# Side-chain substitutions in a nanobody against a response regulatory domain

A surface that mixes exposed aromatic and aliphatic side chains with polar groups poses a chemical problem: a binder must cover the nonpolar area while compensating any hydrogen-bonding groups that it cuts off from water. The site examined here, formed mainly by helices and loops, lay on a response regulatory domain-containing protein from unclassified Acidobacteriota. No affinities were measured, and all structures and binding outcomes were computed predictions.

Target sequence: MDKKLPVLVVDDEESLLQVIREALEGYGYRVDTATNCRDALSQIRHTPYEMVILDLLLPDMNGFVLSQEIGRIRPRLKERILFISAVLFGQTTVDHLNAMGAGFLSKPFETTSLVQAVNRISGLTPTA

Starting nanobody (VHH) sequence: EVQLVESGGGLVQAGGSLRLSCVASGIIIGDHILAWYRQPPGNERDWVATIVEGLIFYADSVKGRFTVSRDNAKNTLYLQMNSLEPEDTATYYCWDFFDNIWGQGTLVTVSS

Here is the predicted structure of the unmutated complex.
């Protein structure tokens, strides 16, 4: 019996969380949400997630620090983090984020782009 | 391949200042996400600050006292520590997020 793990979305913009939830649920994903880093870490400690969608600008810490903490608690999640942000990064930074398998979407993004990124990351299987 | 080497640690009196350096090789620091962490004696590593392009993030405990900068020509990340307190005593590490590489650390001791 095969059970699909949920996706965690971390962003302090609740209306965006609702949009992301509806988009991902429409494609069959189970979605949990958090509006701050403390709540996100609490959920990650208690629930195994397939991946995390993570805003870089959160009220209690930056998303890079949160991703480090996530990787410490759940090492398999380190390469399954999709970063989102309204910050415009240079192409080299974007390329590095994408090469890690973590991925990056600049806000605003199309929901189809979000779903495509989630499909890619959640479907990624390590090869020897 | 990728190597980070911290320096500049030492003994300093409370209220003093110290500047740490992290020299990188194998990467161009301006293209990477770098951080400072510290490990107080007998404790776990604590996050201090992160730099990505022109954005710098600080832990609440050091905000206003510590400043991160970099010199791309020298491929070096700096941590300027002012108004040092005994609780700032720790081994300070720089960290490369992309490569998950740590330096060997530099010890800072703040005496009362």
């Amino acid at each position: 019996m095969d059970k699909k793990l949920p996706v965690l979305v971390v962003d302090d913009e609740e209306s965006l969380l609702q949009v992301i939830r509806e988009a991902l649920e429409g494609y069959g994903y189970r979605v949990d949400t958090a509006t701050n880093c403390r709540d996100a870490l609490s959920q990650i400690r208690h629930t195994p997630y397939e991946m995390v969608i993570l805003d870089l600008l959160l009220p209690d810490m930056n998303g890079f620090v949160l991703s480090q903490e996530i990787g410490r608690i759940r090492p398999r999640l380190k390469e399954r983090i999709l970063f989102i942000s309204a910050v415009l990064f240079g192409q080299t930074t974007v390329d590095h984020l994408n090469a890690m398998g973590a991925g990056f979407l600049s806000k605003p993004f199309e929901t189809t782009s979000l779903v495509q990124a989630v499909n890619r990351i959640s479907g990624l299987t390590p090869t020897a | 391949e990728v190597q980070l080497v911290e320096s500049g640690g030492g003994l300093v009196q409370a209220g003093g200042s110290l500047r740490l350096s992290c020299v990188a090789s194998g990467i161009i620091i301006g293209d990477h996400i770098l951080a400072w962490y510290r490990q107080p004696p007998g404790n776990e590593r604590d996050w201090v600050a992160t730099i990505v392009e022109g954005l710098i993030f600080y832990a609440d405990s050091v905000k206003g006292r510590f400043t991160v900068s970099r010199d791309n020509a020298k491929n070096t990340l700096y941590l300027q520590m002012n108004s040092l307190e005994p609780e700032d005593t720790a081994t300070y590490y720089c960290w490369d997020f992309f490569d998950n590489i740590w330096g060997q650390g530099t010890l800072v001791t703040v005496s009362s």

Residues were numbered sequentially along each chain, without an antibody numbering scheme. Each candidate added one mutation to the working design, the best sequence up to that point, and was compared with it.

## Lysine in place of Phe57

In the starting nanobody, Phe57 of CDR2 rested against target Leu57 and Asn62. With lysine there, the candidate was predicted to bind worse and was set aside. No reliable complex emerged, but a charged amine may have been costly where an uncharged side chain had covered the target.

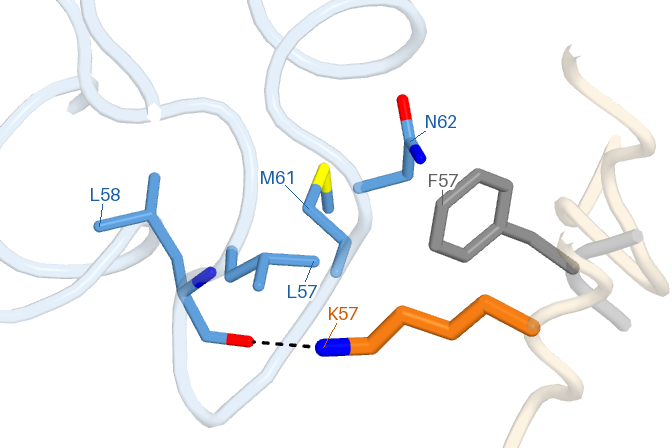
Lysine (orange) in place of binder Phe57 (gray), with target Leu57, Leu58, Met61 and Asn62 in blue. In every panel, a dashed line is a polar contact in that particular model; a bond that most other predictions lack is treated as absent in the text.

## Valine in place of Glu53

Binder Glu53, in CDR2, lay against target Phe89 and formed hydrogen bonds to target Thr93 and the backbone of Gly90. The valine candidate was predicted to bind worse, and its position on the target was uncertain. Valine's side chain cannot form either hydrogen bond, which probably accounted for the loss.

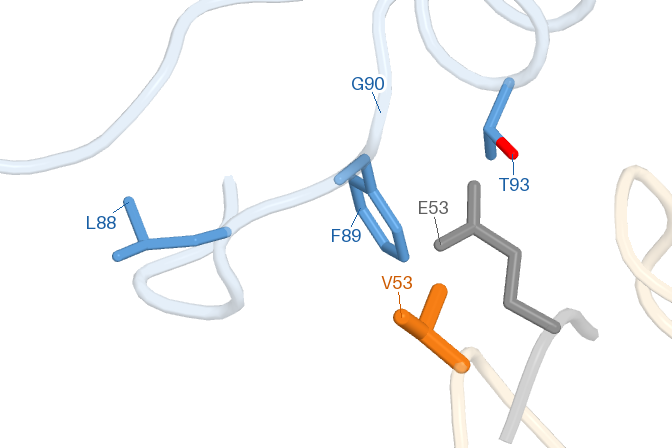
Valine in place of binder Glu53, with target Leu88, Phe89, Gly90 and Thr93.

## Arginine in place of Leu55

Arginine was introduced in place of CDR2 Leu55, which touched target Val87. Predicted binding was worse, so leucine stayed. The candidate could not be placed with confidence; a long, charged side chain plausibly made a poor neighbor for this nonpolar stretch of target loop.

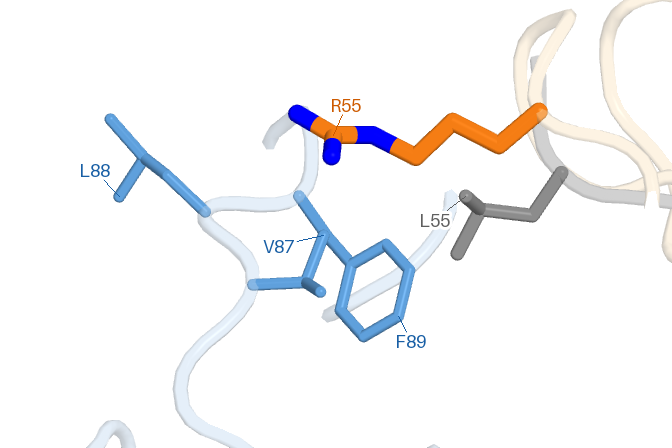
Arginine in place of binder Leu55, with target Val87, Leu88 and Phe89.

## Phenylalanine in place of Glu53

This mutation put an aromatic ring where binder Glu53 met target Phe89 and hydrogen-bonded to Gly90 and Thr93. The candidate was predicted to bind far worse, with no dependable binding geometry. Any pairing of aromatic rings apparently could not repay the loss of the polar contacts.

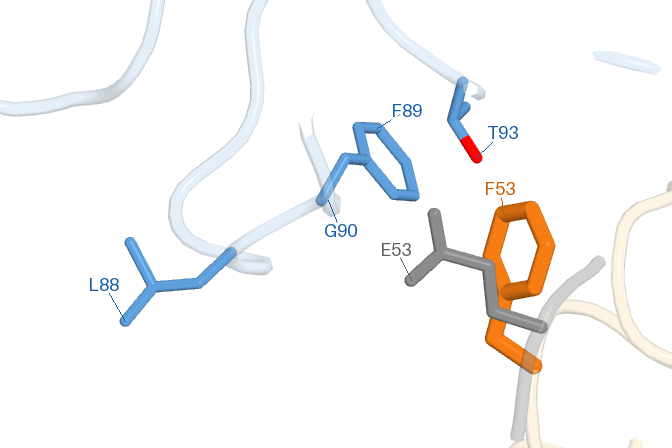
Phenylalanine in place of binder Glu53, shown with target Phe89, Gly90 and Thr93.

## Serine in place of Phe97

Phe97 of CDR3 contacted target Phe64 and Met100. Serine in its place gave a candidate that was predicted to bind worse. The serine only grazed target Met100, and neighboring binder Phe98 lost its own contact with that residue. A small polar group probably left this hydrophobic patch poorly covered.

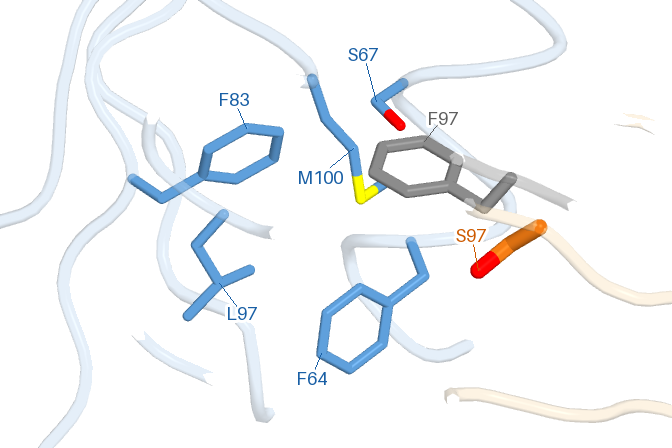
Serine in place of binder Phe97, with target Phe64, Ser67, Phe83, Leu97 and Met100.

## Methionine in place of Phe57

Methionine was placed at binder position 57, where phenylalanine touched target Leu57 and Asn62. This candidate was predicted to bind better and became the working design. Met57 kept the contact with target Asn62 and exchanged target Leu57 for Phe64. Lysine is also flexible and had fared poorly, so the benefit likely came from combining flexibility with nonpolar character.

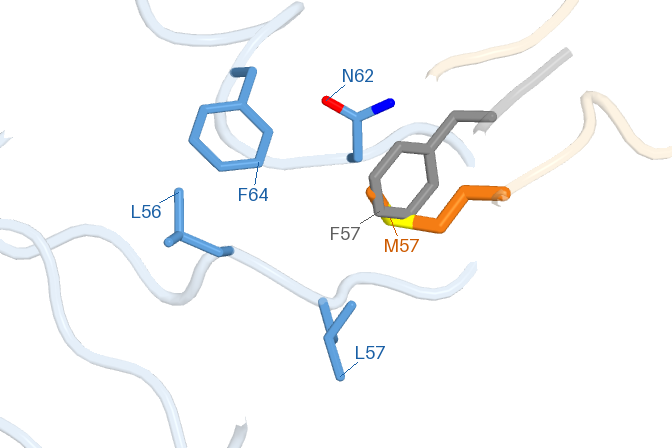
Methionine in place of binder Phe57, with target Leu56, Leu57, Asn62 and Phe64.

## Histidine in place of Phe98

The ring of CDR3 Phe98 sat against target His96 and Met100. When histidine replaced it, the nanobody was predicted to bind worse. Histidine touched the same residues, so the contacts did not explain the difference, although its more polar ring may have gained less from burial.

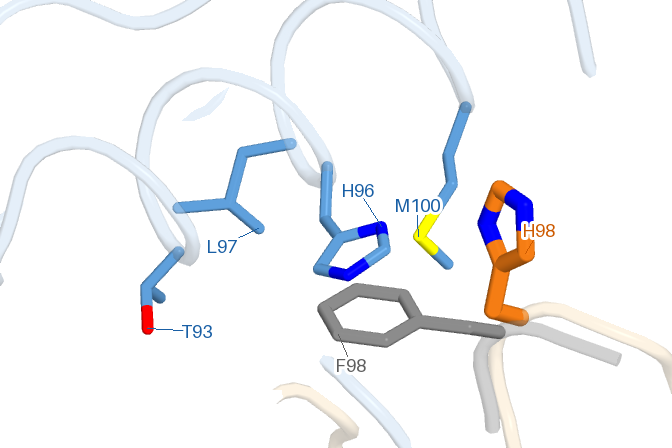
Histidine in place of binder Phe98, with target Thr93, His96, Leu97 and Met100.

## Glycine in place of Glu53

Glycine removed the side chain through which binder Glu53 engaged target Phe89, Gly90 and Thr93. Far worse binding was predicted, and no convincing complex was obtained. The mutation presumably sacrificed both packing and hydrogen bonds, and it may also have loosened CDR2.

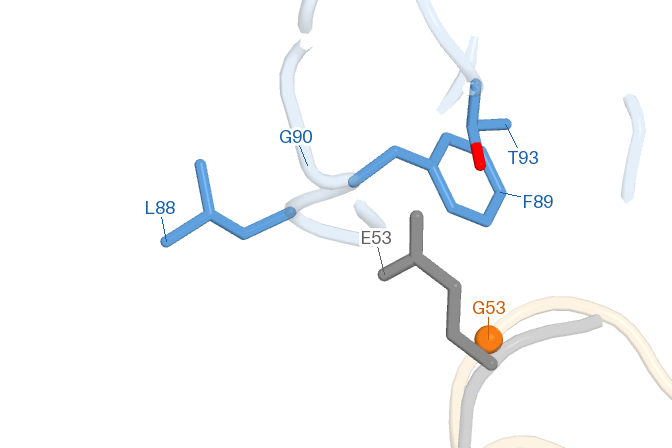
Glycine in place of binder Glu53, overlaid on the working design's pose, with target Leu88, Phe89, Gly90 and Thr93.

## Valine in place of Phe97

Valine offered a smaller, still nonpolar side chain where binder Phe97 spanned target Phe64 and Met100. The candidate was predicted to bind worse. Val97 reached target Phe64 but no longer Met100. Elsewhere, binder Val52 and Glu53 gained packing against target Thr93, as did binder Phe98 against target Ala99, apparently without making up the deficit. Together with the serine result, this suggested that position 97 needed bulk.

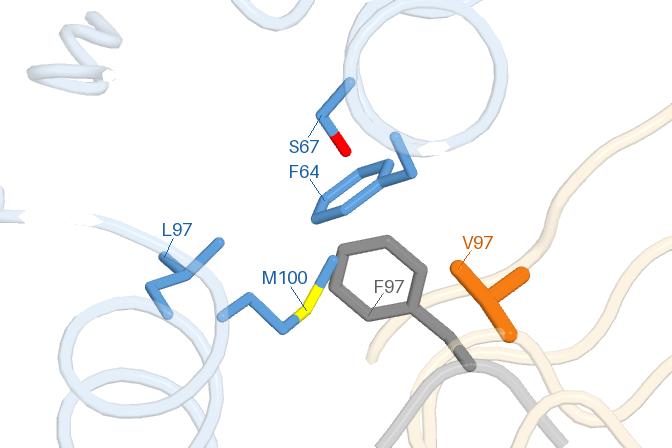
Valine in place of binder Phe97, with target Phe64, Ser67, Leu97 and Met100.

## Leucine in place of Glu53

Leucine approximated the size of binder Glu53, the partner of target Phe89, Gly90 and Thr93, but lacked its carboxylate. The prediction was for far worse binding, with the nanobody's placement unresolved. Filling a similar volume thus seemed insufficient without a group able to accept hydrogen bonds.

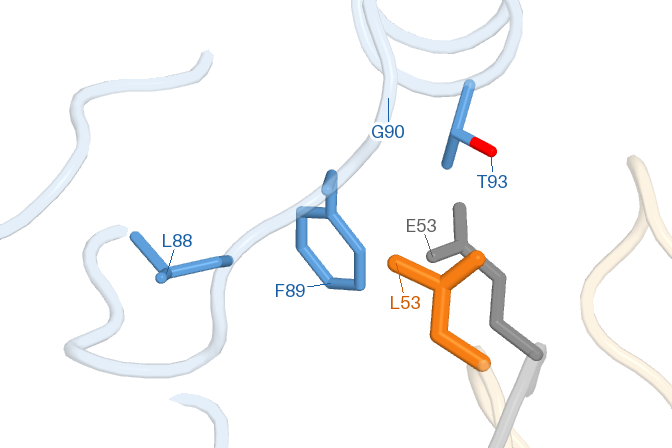
Leucine in place of binder Glu53, alongside target Leu88, Phe89, Gly90 and Thr93.

## Arginine in place of Glu53

Arginine reversed the charge at binder position 53, where glutamate touched target Phe89 and bonded to Thr93 and the Gly90 backbone. This candidate was predicted to bind far worse and yielded no trustworthy pose. Arginine's side chain donates hydrogen bonds, whereas this part of the target probably called for an acceptor.

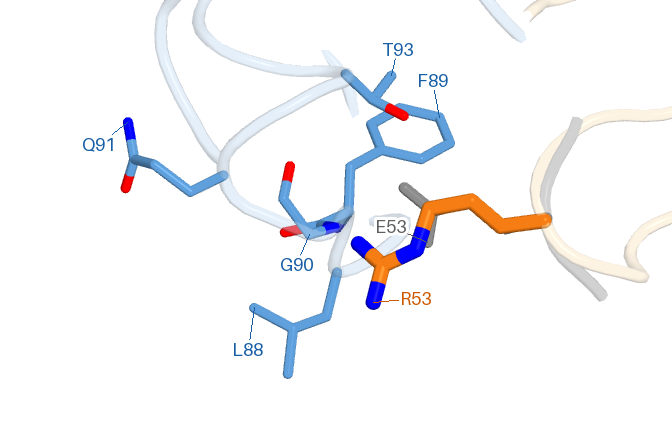
Arginine in place of binder Glu53, overlaid on the working design's pose, with target Phe89, Gly90, Gln91 and Thr93.

## Phenylalanine in place of Ile33

Ile33 of CDR1 leaned on target Phe64. With phenylalanine in its place, the nanobody was predicted to bind far worse, and isoleucine was retained. The complex was too uncertain to assign new contacts, but the larger, rigid ring may have crowded the interface.

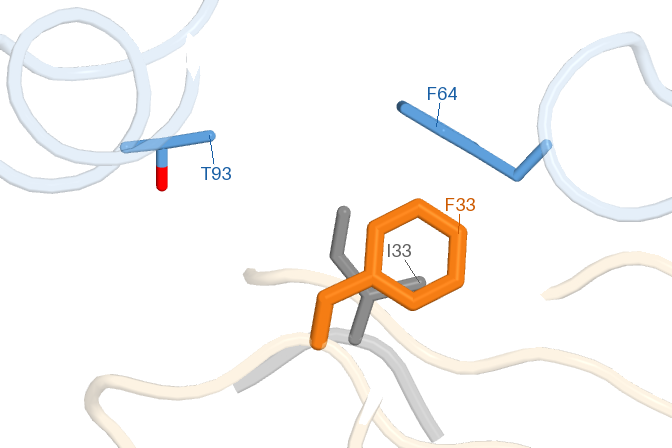
Phenylalanine in place of binder Ile33, with target Phe64 and Thr93.

## Tryptophan in place of Phe97

Tryptophan enlarged the ring system at binder position 97, where phenylalanine contacted target Phe64 and Met100. Better binding was predicted, and the mutation joined Met57 in the working design.

Trp97 preserved both contacts and extended to target Phe83, His96 and Leu97. It also formed hydrogen bonds with target Ser67 and the Phe64 backbone, while binder Phe98 gained contact with target Ala99. The indole probably filled a largely hydrophobic pocket more completely and supplied an NH donor that phenylalanine lacked, a reading consistent with the losses for serine and valine.

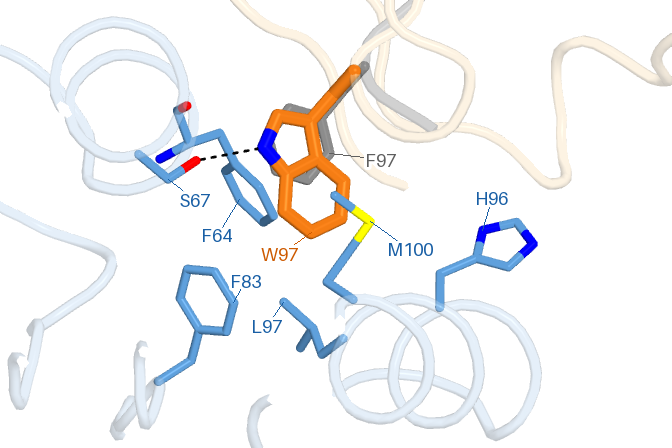
Tryptophan in place of binder Phe97, with target Phe64, Ser67, Phe83, His96, Leu97 and Met100.

## Phenylalanine in place of Leu55

By this stage binder Leu55 only brushed target Leu57 and Val87. The candidate carrying phenylalanine there was predicted to bind worse and was not kept. Its ring packed against both residues, and binder Trp47 and Val52 gained contacts with target Asn62 and Thr93, respectively. These added contacts offered no explanation for the decline.

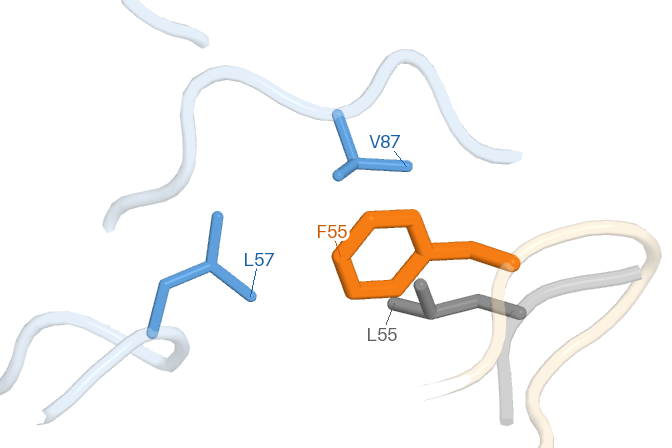
Phenylalanine in place of binder Leu55, with target Leu57 and Val87.

## Valine in place of Ile33

Valine shortened binder Ile33, which touched target Phe64, by one carbon while preserving its branching. The resulting nanobody was predicted to bind far better and became the working design. Val33 still contacted target Phe64, so the contacts alone did not account for so large a gain. Given the opposite result with phenylalanine, space here was probably tight, and a smaller residue may have let the surrounding interface settle.

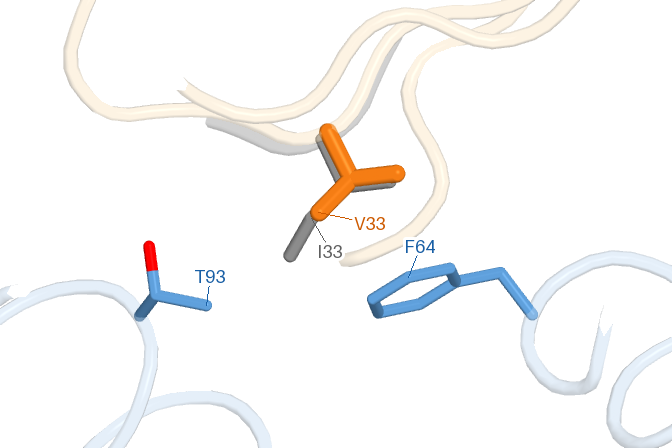
Valine in place of binder Ile33, with target Phe64 and Thr93.

## Threonine in place of Asp31

Neutral threonine replaced Asp31 of CDR1, which lay against target Thr92. Predicted binding was essentially unchanged, and the working design kept aspartate. Thr31 made the same contact, suggesting that the negative charge mattered little here.

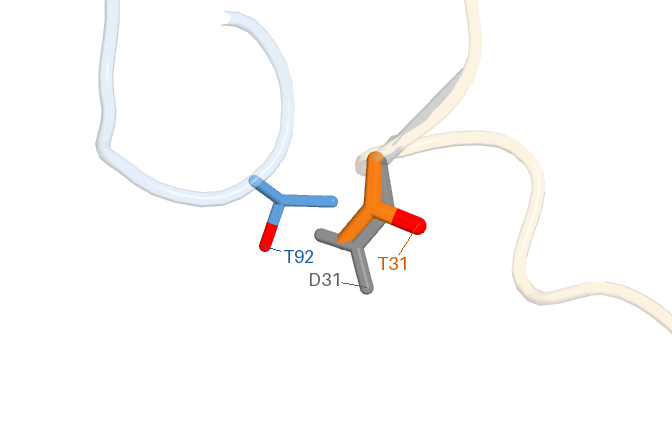
Threonine in place of binder Asp31, with target Thr92.

## The final design and the preferences of the site

The best design overall carried valine in place of Ile33, methionine in place of Phe57 and tryptophan in place of Phe97. It was predicted to bind far better than the starting nanobody, and its interface was modelled with confidence.

Final sequence: EVQLVESGGGLVQAGGSLRLSCVASGIIIGDHVLAWYRQPPGNERDWVATIVEGLIMYADSVKGRFTVSRDNAKNTLYLQMNSLEPEDTATYYCWDWFDNIWGQGTLVTVSS

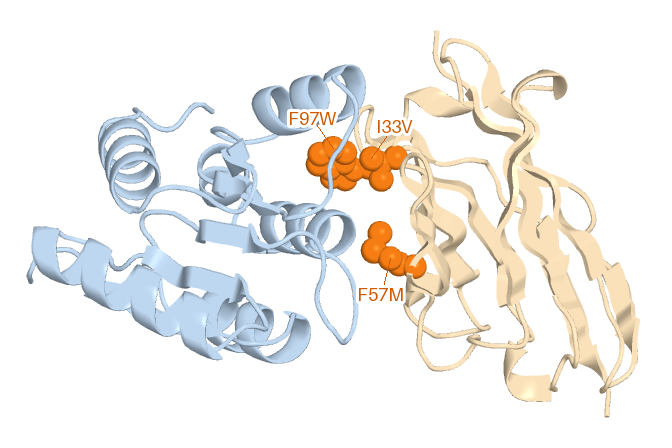
The whole final complex, with the target in pale blue, the binder in pale orange and the side chains of binder Val33, Met57 and Trp97 as orange spheres.

The predictions favored a closely fitted hydrophobic cluster around target Phe64, formed in the final complex by binder Val33, Val52 and Trp97. Size preferences differed within it: position 97 did best with a large aromatic side chain able to donate a hydrogen bond, and position 33 with a small branched one. Binder position 98 favored phenylalanine over histidine against target His96, Ala99 and Met100. Position 57 favored flexible, uncharged methionine, which in the final model touched only target Asn62. Binder Trp47, Thr50, His32 and Trp95 also contacted the target but, like Val52, were never varied.

The clearest polar preference was for binder Glu53, hydrogen-bonded to target Thr93 and the Gly90 backbone; every replacement tried was predicted to bind worse, most of them far worse. Position 31, by contrast, tolerated threonine. Overall, the predictions favored keeping that glutamate and fitting each nonpolar side chain to its space, while avoiding positive charge at binder positions 53, 55 and 57, phenylalanine at 33 or 55, and small side chains at 97.